The target was an N-acetyltransferase from Actinomycetes.

Target sequence: MTSQGTEESGTSDVSVTNDEAGQQYTASLDGESVGTAAYERSGDSIVFTHTVVEPAAEGRGVGSALVRHALDEAREQQLTVVPKCQFVAAYIERHPEYQDLTN

Starting antibody Fv, numbered sequentially along each chain (H:, heavy; L:, light): VH: QVHLVQSGSELKKPGASVKVSCKASGYTFTDYVIKWVRQAPGQGLEWMGWIDFDENKPAYAQGFTGRFVFSLDTSVDTAFLEISSLKTEDTGIYYCATDQFRLSSSIPGFVDRSEVWGRGTLVTVSS VL: QSVLTQPPSASGTPGQSVNISCSGSSSIIESNNVYWYQQLPGTAPKLLIYRNSNRPSGVPDRFSGSKSDTSASLAISGLRSEDEADYYCATFDISTKIELFGGGTKLTVL

Here is the predicted structure of the unmutated complex.
């Protein structure tokens, strides 16, 4: 990372895309893949199974960016979210605006 | 299973500093949100704030925005509370705590929530 | 000062039921999730009730939570001597993401 140590935000640099063939959301920093949120579709449900962030990208908000993007898309597509992944479950607990997706 | 191991008791004089550690194990680093709670002798619980390992970002309760600093070292899954310019009124037990979620084997996708607490670190500030 | 008010003490006899109240404004109680904690003497707090009425695994069903516009209640039925402890309500403010504890209630089992 830069020697400045005071970079305003790592999360503003994180881009998230949905790799539908791989059934996962993928996060990139500076063109490099740094994390994934895997899922399984089942009818009108999306089941999040695990979230992985590369050690070098830890503390940069990669996991939060992945989950926020995925939950926003699930809402747009009117999907029910099944949070089998501990990260996603914990995120929803701390961001109650997404709790209606799990009904 | 998640475990939080806190550093041992501290005896300090007014004006000194202390750094309390809270090491998490049995948990991926990205799941950690560590809250800090103070309990003065014979008193109730006070929420001090929290720090999010994924975003590396502390948030403080209103009464704790000065001499109290939360930090973390993701390489060793450890959260820290540093108190500077210690006062006798800082005497108390300092707890760290985090959420624990478990999948239900009898209801697919159901998540059972609990909390894991450290045993607490007694900080005594006296002349 | 605390914006969540609990009675400083409560008591009951084995086998009876007791309710511990937690009062506040509707902007605090109605609008936010309420949590309950048990603290046995000399130990760390333990979560009893989360999000108003849910019990973590391992918490007996004789503990239950409920709330109204300005009040939350922890009910303990079938009271036992091991229930003698301090009990705290707490709120999690959804908009600010701040947790606030009540002053605590010491329960004595006679």
């Amino acid at each position: 990372m830069t020697s400045q140590g005071t970079e305003e935000s790592g999360t503003s640099d994180v881009s998230v895309t949905n790799d539908e063939a791989g059934q996962q959301y993928t996060a990139s920093l500076d063109g490099e893949s740094v994390g994934t949120a895997a899922y399984e579709r089942s009818g009108d449900s999306i089941v999040f199974t695990h979230t992985v962030v590369e050690p070098a990208a830890e503390g940069r908000g990669v996991g939060s960016a992945l989950v926020r993007h995925a939950l926003d898309e699930a809402r747009e597509q009117q999907l029910t979210v099944v949070p089998k992944c501990q990260f996603v479950a914990a995120y929803i607990e701390r961001h109650p605006e997404y709790q209606d997706l799990t009904n | 299973q998640v475990h939080l191991v806190q550093s041992g008791s501290e005896l300090k004089k007014p004006g000194a500093s202390v750094k309390v550690s809270c090491k998490a194990s049995g948990y991926t680093f990205t799941d950690y949100v560590i809250k800090w709670v103070r309990q003065a002798p014979g008193q109730g619980l006070e929420w001090m704030g929290w720090i999010d390992f994924d975003e590396n970002k502390p948030a403080y309760a209103q009464g704790f925005t000065g001499r109290f600093v939360f930090s973390l070292d993701t390489s060793v899954d450890t959260a820290f509370l540093e108190i500077s310019s210690l006062k006798t009124e800082d005497t108390g037990i300092y707890y760290c705590a985090t959420d624990q979620f478990r999948l239900s084997s009898s209801i697919p996708g159901f998540v059972d929530r609990s909390e894991v607490w450290g045993r607490g670190t007694l900080v005594t500030v006296s002349s | 000062q605390s914006v969540l008010t609990q009675p400083p003490s409560a008591s009951g006899t084995p086998g009876q039921s007791v309710n511990i109240s937690c009062s506040g404004s509707s902007s605090i109680i109605e609008s936010n999730n309420v949590y309950w904690y048990q603290q046995l003497p000399g130990t760390a707090p333990k979560l009893l009730i989360y999000r108003n009425s849910n019990r973590p695994s391992g918490v007996p069903d004789r503990f239950s939570g409920s709330k109204s516009d300005t009040s939350a209640s922890l009910a303990i039925s079938g009271l036992r001597s091991e229930d003698e402890a301090d009990y705290y309500c707490a709120t999690f403010d959804i908009s600010t993401k701040i947790e606030l504890f009540g002053g605590g209630t010491k329960l004595t089992v006679l």

All structures were modelled, so every effect on binding is a prediction rather than a measurement.

## Mutant 1: H:Leu103Asp

Under H:Leu103Asp, predicted affinity fell sharply. In CDR-H3, leucine had packed against the target's Lys84, whereas the mutant could not be placed reliably. Although aspartate can pair with lysine, this contact apparently depended more on nonpolar surface than on charge.

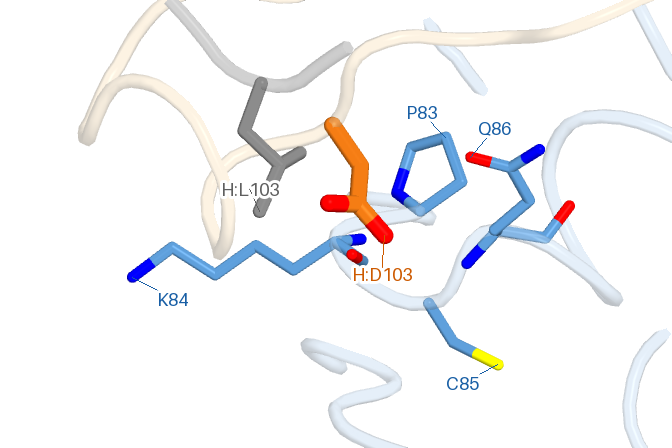
H:Leu103Asp overlaid on the baseline pose near Lys84, with the old side chain gray, the new one orange and target residues blue. Here and below, any dashes link polar atoms that lie close in one sampled model; the discussion ignores those that don't recur across predictions.

## Mutant 2: H:Phe29Tyr and H:Asp54Tyr

Introducing H:Phe29Tyr and H:Asp54Tyr brought a large predicted loss of binding, leaving no dependable pose. H:Phe29 had rested against the target's Glu58. H:Asp54, in CDR-H2, had made backbone hydrogen bonds with Arg60 and Gly61, further hydrogen bonds to Gly63 and Ser64, and packing contacts that included Phe87. A bulky ring probably suited this site poorly, although the mutations were not separated.

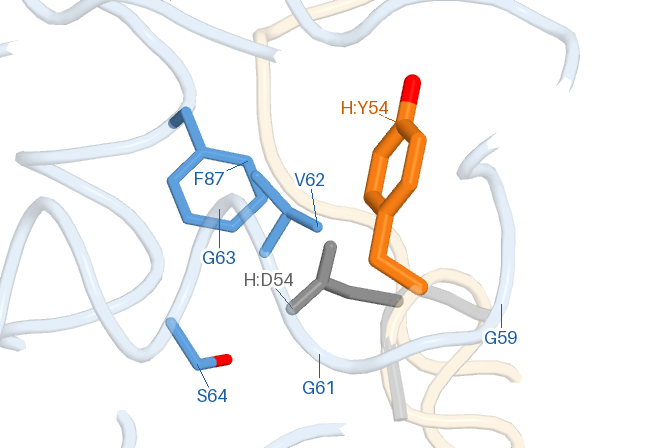
H:Asp54Tyr overlaid on the baseline pose near the target's Gly61, Gly63, Ser64 and Phe87.

## Mutant 3: H:Glu55Arg

Carrying H:Glu55Arg, the binder formed a far weaker predicted interaction than the baseline. Glutamate had hydrogen-bonded to and packed against the target's Ser64; with arginine, the binding mode became uncertain. Replacing an acceptor with a longer, positively charged donor may have disturbed this edge of the CDR-H2 site.

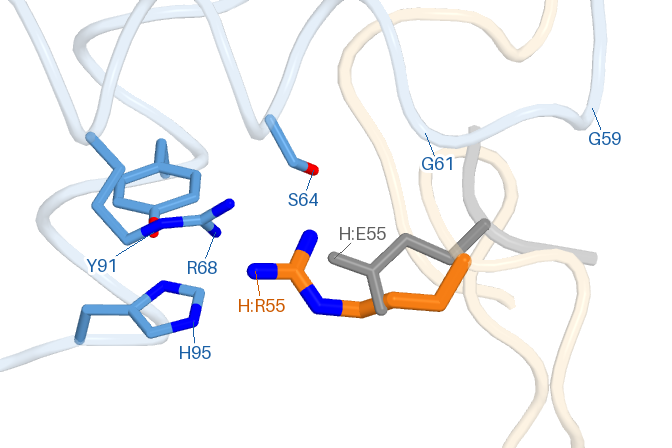
H:Glu55Arg overlaid on the baseline pose near the target's Ser64 and Arg68.

## Mutant 4: H:Val111Leu

With H:Val111Leu, the binder was predicted to hold the target more tightly. Valine in CDR-H3 had packed on the target's Pro83, while leucine lay against Lys84 and Gln86, plausibly owing to its longer reach. H:Leu103 lost its contact with Lys84, but L:Phe92 gained packing on Arg94 and L:Lys97 a salt bridge with Glu97. This mutant became the baseline.

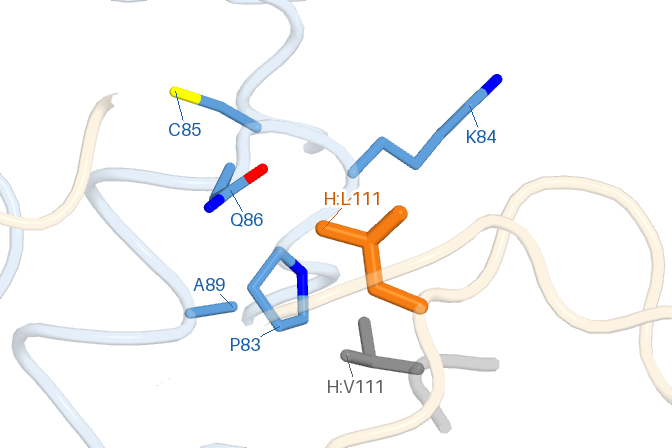
H:Val111Leu beside the target's Pro83, Lys84 and Gln86.

## Mutant 5: H:Val33Lys and H:Gly109Leu

The combination of H:Val33Lys and H:Gly109Leu was predicted to be strongly affinity-reducing, and no credible complex emerged. H:Val33, in CDR-H1, had packed on the target's Arg94, while H:Gly109 had only grazed Lys84. Lysine may have repelled the arginine, or leucine may have restricted a CDR-H3 conformation that glycine allowed.

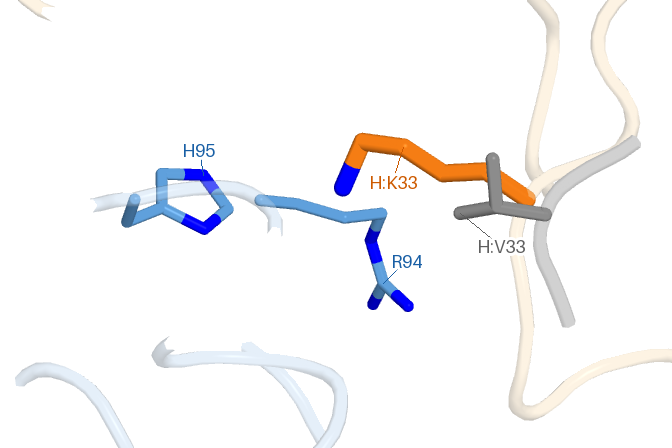
H:Val33Lys overlaid on the baseline pose near the target's Arg94 and His95.

## Mutant 6: L:Lys97Met

Under L:Lys97Met, modelled affinity dropped steeply, and the pose was left unresolved. The CDR-L3 lysine had lain along the target's Arg94, His95 and Pro96 and formed a salt bridge with Glu97. Methionine offers similar length without charge, which suggested that packing alone was insufficient.

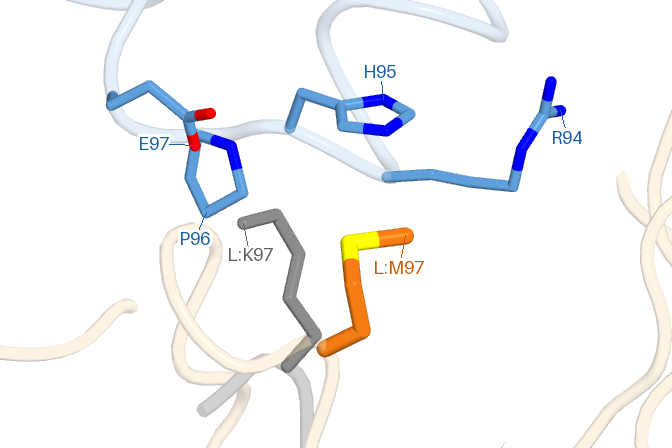
L:Lys97Met overlaid on the baseline pose near the target's Arg94, His95, Pro96 and Glu97.

## Mutant 7: H:Asp54Asn

Substituting H:Asp54Asn resulted in a large predicted loss of binding, with no trustworthy placement. Asparagine is nearly the size of aspartate, but neutral, with a donor replacing an acceptor oxygen. The carboxylate therefore seemed important, probably because the backbone amides of the target's Gly63 and Ser64, at the start of a helix, favor a negative charge.

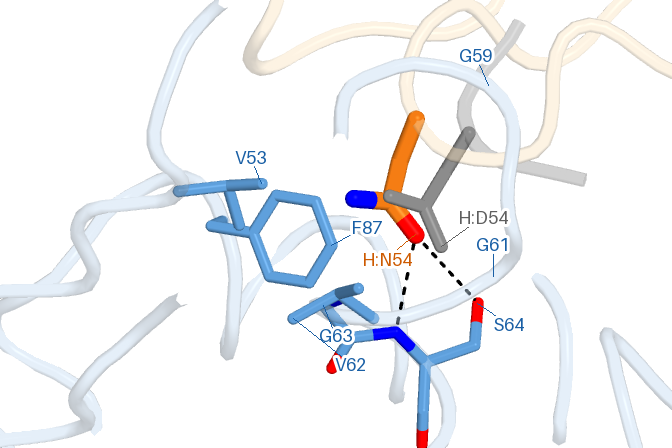
H:Asp54Asn beside the target's Gly61, Gly63, Ser64 and Phe87.

## Mutant 8: L:Arg51Tyr and L:Phe92Asp

Carrying L:Arg51Tyr and L:Phe92Asp, the binder had a much weaker predicted interaction and no well-defined orientation. L:Arg51, in CDR-L2, had formed a salt bridge with the target's Glu93 and packed on Gln99; L:Phe92 had covered Arg94 and Pro96. Losing either the positive charge or the aromatic surface could have been responsible.

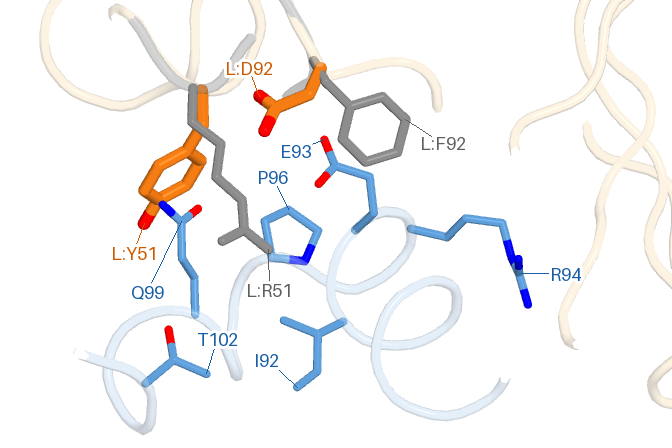
L:Arg51Tyr and L:Phe92Asp overlaid on the baseline pose near the target's Glu93, Arg94, Pro96 and Gln99.

## Mutant 9: H:Phe101Gln and L:Lys97Ser

With H:Phe101Gln and L:Lys97Ser, binding was predicted to be far looser, and the complex could not be modelled convincingly. H:Phe101 had packed on the target's helical Gln86, Ala89 and Ala90, a surface probably less suited to polar glutamine. Serine also removed the charge that had paired with Glu97, and given the methionine result, that alone might have sufficed.

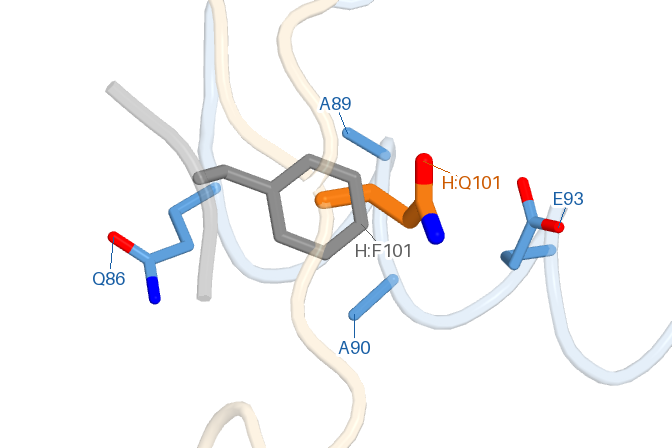
H:Phe101Gln overlaid on the baseline pose near the target's Gln86, Ala89 and Ala90.

## Mutant 10: H:Asp99Leu

H:Asp99Leu was classed as affinity-reducing in the predictions. The CDR-H3 aspartate had only brushed the target's Glu93 and Arg94. Leucine packed on Glu93, and H:Phe101 gained a backbone hydrogen bond to Gln86. However, H:Leu111 lost its contact with Gln86, L:Phe92 with Pro96 and L:Lys97 with His95, suggesting that the local gain unsettled the wider fit.

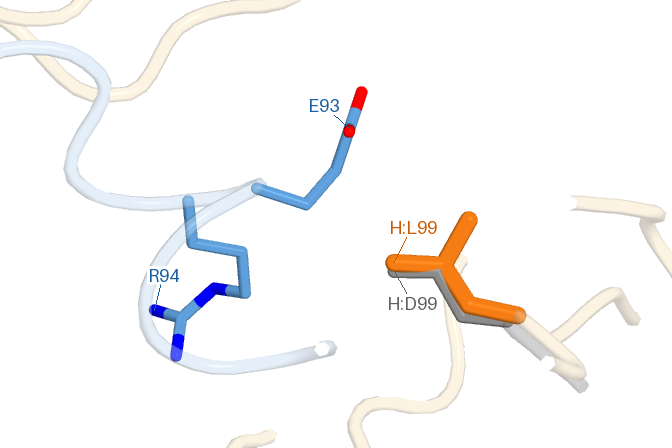
H:Asp99Leu beside the target's Glu93 and Arg94.

## Mutant 11: H:Phe101Tyr and H:Leu111Phe

Under H:Phe101Tyr and H:Leu111Phe, predicted affinity went down. H:Tyr101 retained the packing on the target's Gln86, Ala89 and Ala90, and H:Phe111 added Cys85 to the contacts with Lys84 and Gln86. L:Tyr35 also gained packing on Glu93. These contacts did not explain the decline, which could not be assigned to either mutation.

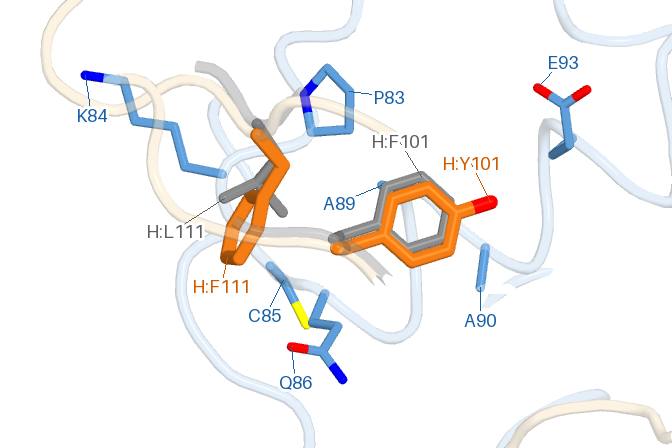
H:Leu111Phe and H:Phe101Tyr beside the target's Lys84, Cys85, Gln86, Ala89 and Ala90.

## Mutant 12: H:Tyr32Asn and H:Val33Leu

Adopting H:Tyr32Asn and H:Val33Leu led to a predicted loss of binding. Tyrosine had made no persistent contact, and asparagine only skimmed the target's Gln86, Ala90 and Arg94. Leucine, like valine, packed on Arg94. The cost may have been indirect, since L:Phe92 lost its contact with Arg94, and L:Lys97 lost both its His95 packing and its Glu97 salt bridge.

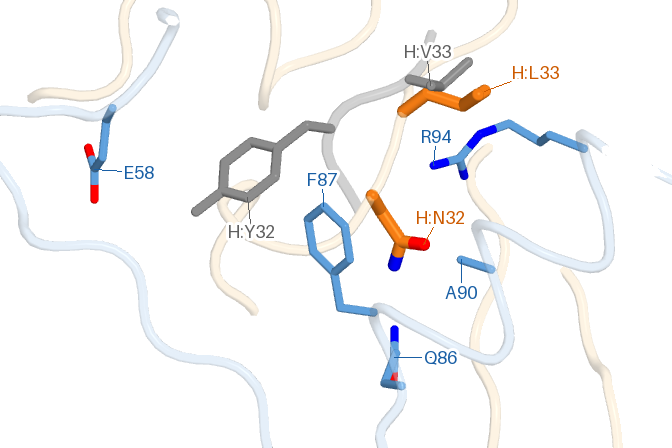
H:Tyr32Asn and H:Val33Leu beside the target's Gln86, Ala90 and Arg94.

## Mutant 13: H:Leu111Ile

Carrying H:Leu111Ile, the binder formed a weaker modelled interaction than the baseline. Isoleucine kept the contact with the target's Lys84 but exchanged Gln86 for Pro83, and L:Lys97 lost its packing on His95. Isoleucine, like the original valine, branches close to the backbone, so shape appeared to matter beyond hydrophobicity.

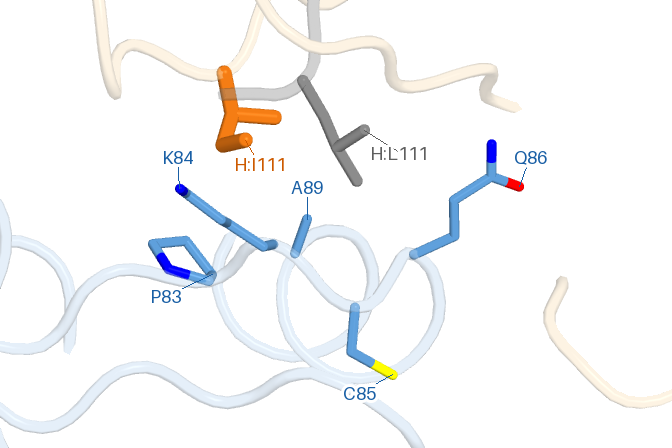
H:Leu111Ile beside the target's Pro83, Lys84 and Gln86.

## Mutant 14: H:Val33Lys and H:Phe53Lys

With H:Val33Lys and H:Phe53Lys, the binder was predicted to bind much more loosely, without a reliable pose. H:Val33 had packed on the target's Arg94, and H:Phe53 had lightly contacted Gly59. This second setback involving H:Lys33 was consistent with repulsion from Arg94, although that mutation was never tested alone.

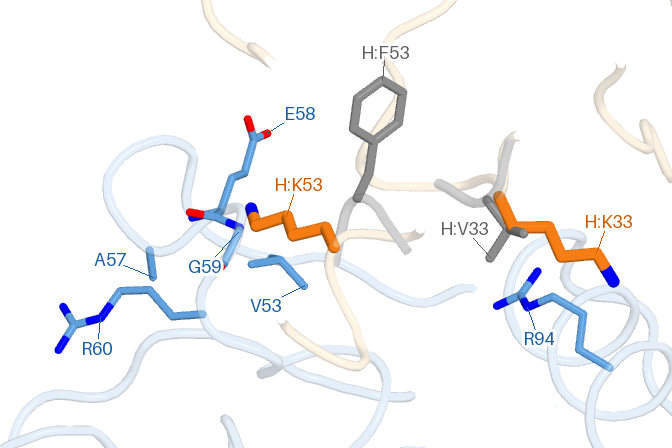
H:Val33Lys and H:Phe53Lys overlaid on the baseline pose near the target's Gly59 and Arg94.

## Mutant 15: H:Asn56Arg and L:Ser95Asn

The pairing of H:Asn56Arg and L:Ser95Asn was predicted to be affinity-enhancing and became the baseline. In CDR-H2, asparagine had made only glancing contact with the target's Gly59, whereas arginine packed against it, perhaps through its greater length. Neither residue at L:95 contacted the target consistently. The visible change was thus at H:56, but the contributions were not isolated.

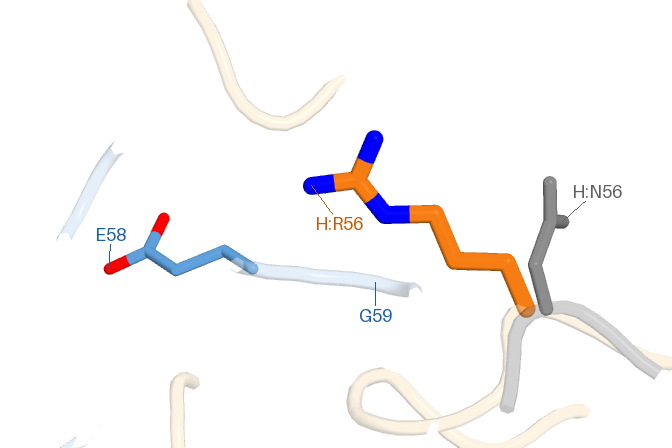
H:Asn56Arg beside the target's Glu58 and Gly59.

## The final design and the target's preferences

The best design carried H:Val111Leu, H:Asn56Arg and L:Ser95Asn. Its predicted binding was far better than that of the starting Fv, with moderate confidence in the modelled interface.

Final sequence: VH: QVHLVQSGSELKKPGASVKVSCKASGYTFTDYVIKWVRQAPGQGLEWMGWIDFDERKPAYAQGFTGRFVFSLDTSVDTAFLEISSLKTEDTGIYYCATDQFRLSSSIPGFLDRSEVWGRGTLVTVSS VL: QSVLTQPPSASGTPGQSVNISCSGSSSIIESNNVYWYQQLPGTAPKLLIYRNSNRPSGVPDRFSGSKSDTSASLAISGLRSEDEADYYCATFDINTKIELFGGGTKLTVL

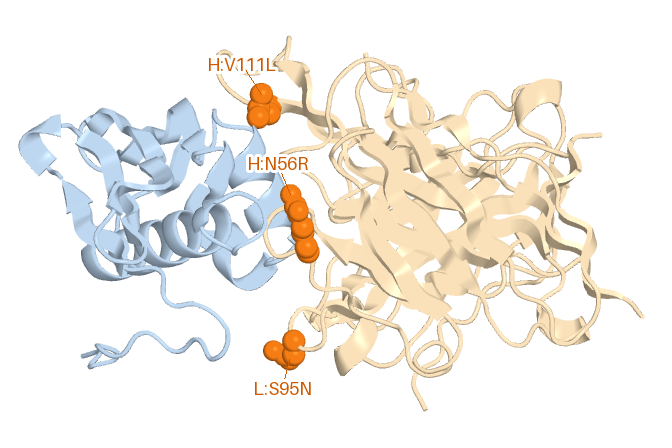
The final complex, with the target pale blue, the binder pale orange and side chains differing from the start as orange spheres.

The predictions favored a small carboxylate at H:54 against the target's Gly63 and Ser64, with glutamate retained at H:55 and, tentatively, arginine at H:56 over Gly59. Along the target's Lys84 to Ala90, they favored nonpolar packing from leucine at H:111 and phenylalanine at H:101. Around Glu93 to Glu97, the best models paired H:Arg113 and L:Arg51 with Glu93 and L:Lys97 with Glu97, while H:Val33 and L:Phe92 packed on Arg94.

The predictions argued against removing the charge at H:54, H:99 or L:97, reversing it at H:55, or placing aspartate at H:103 or valine or isoleucine at H:111. Lysine at H:33 was also suspect, although only from paired mutations. Overall, they favored closer packing that preserved the existing charge pairs and hydrogen bonds, and additional contacts alone were no guarantee of improvement.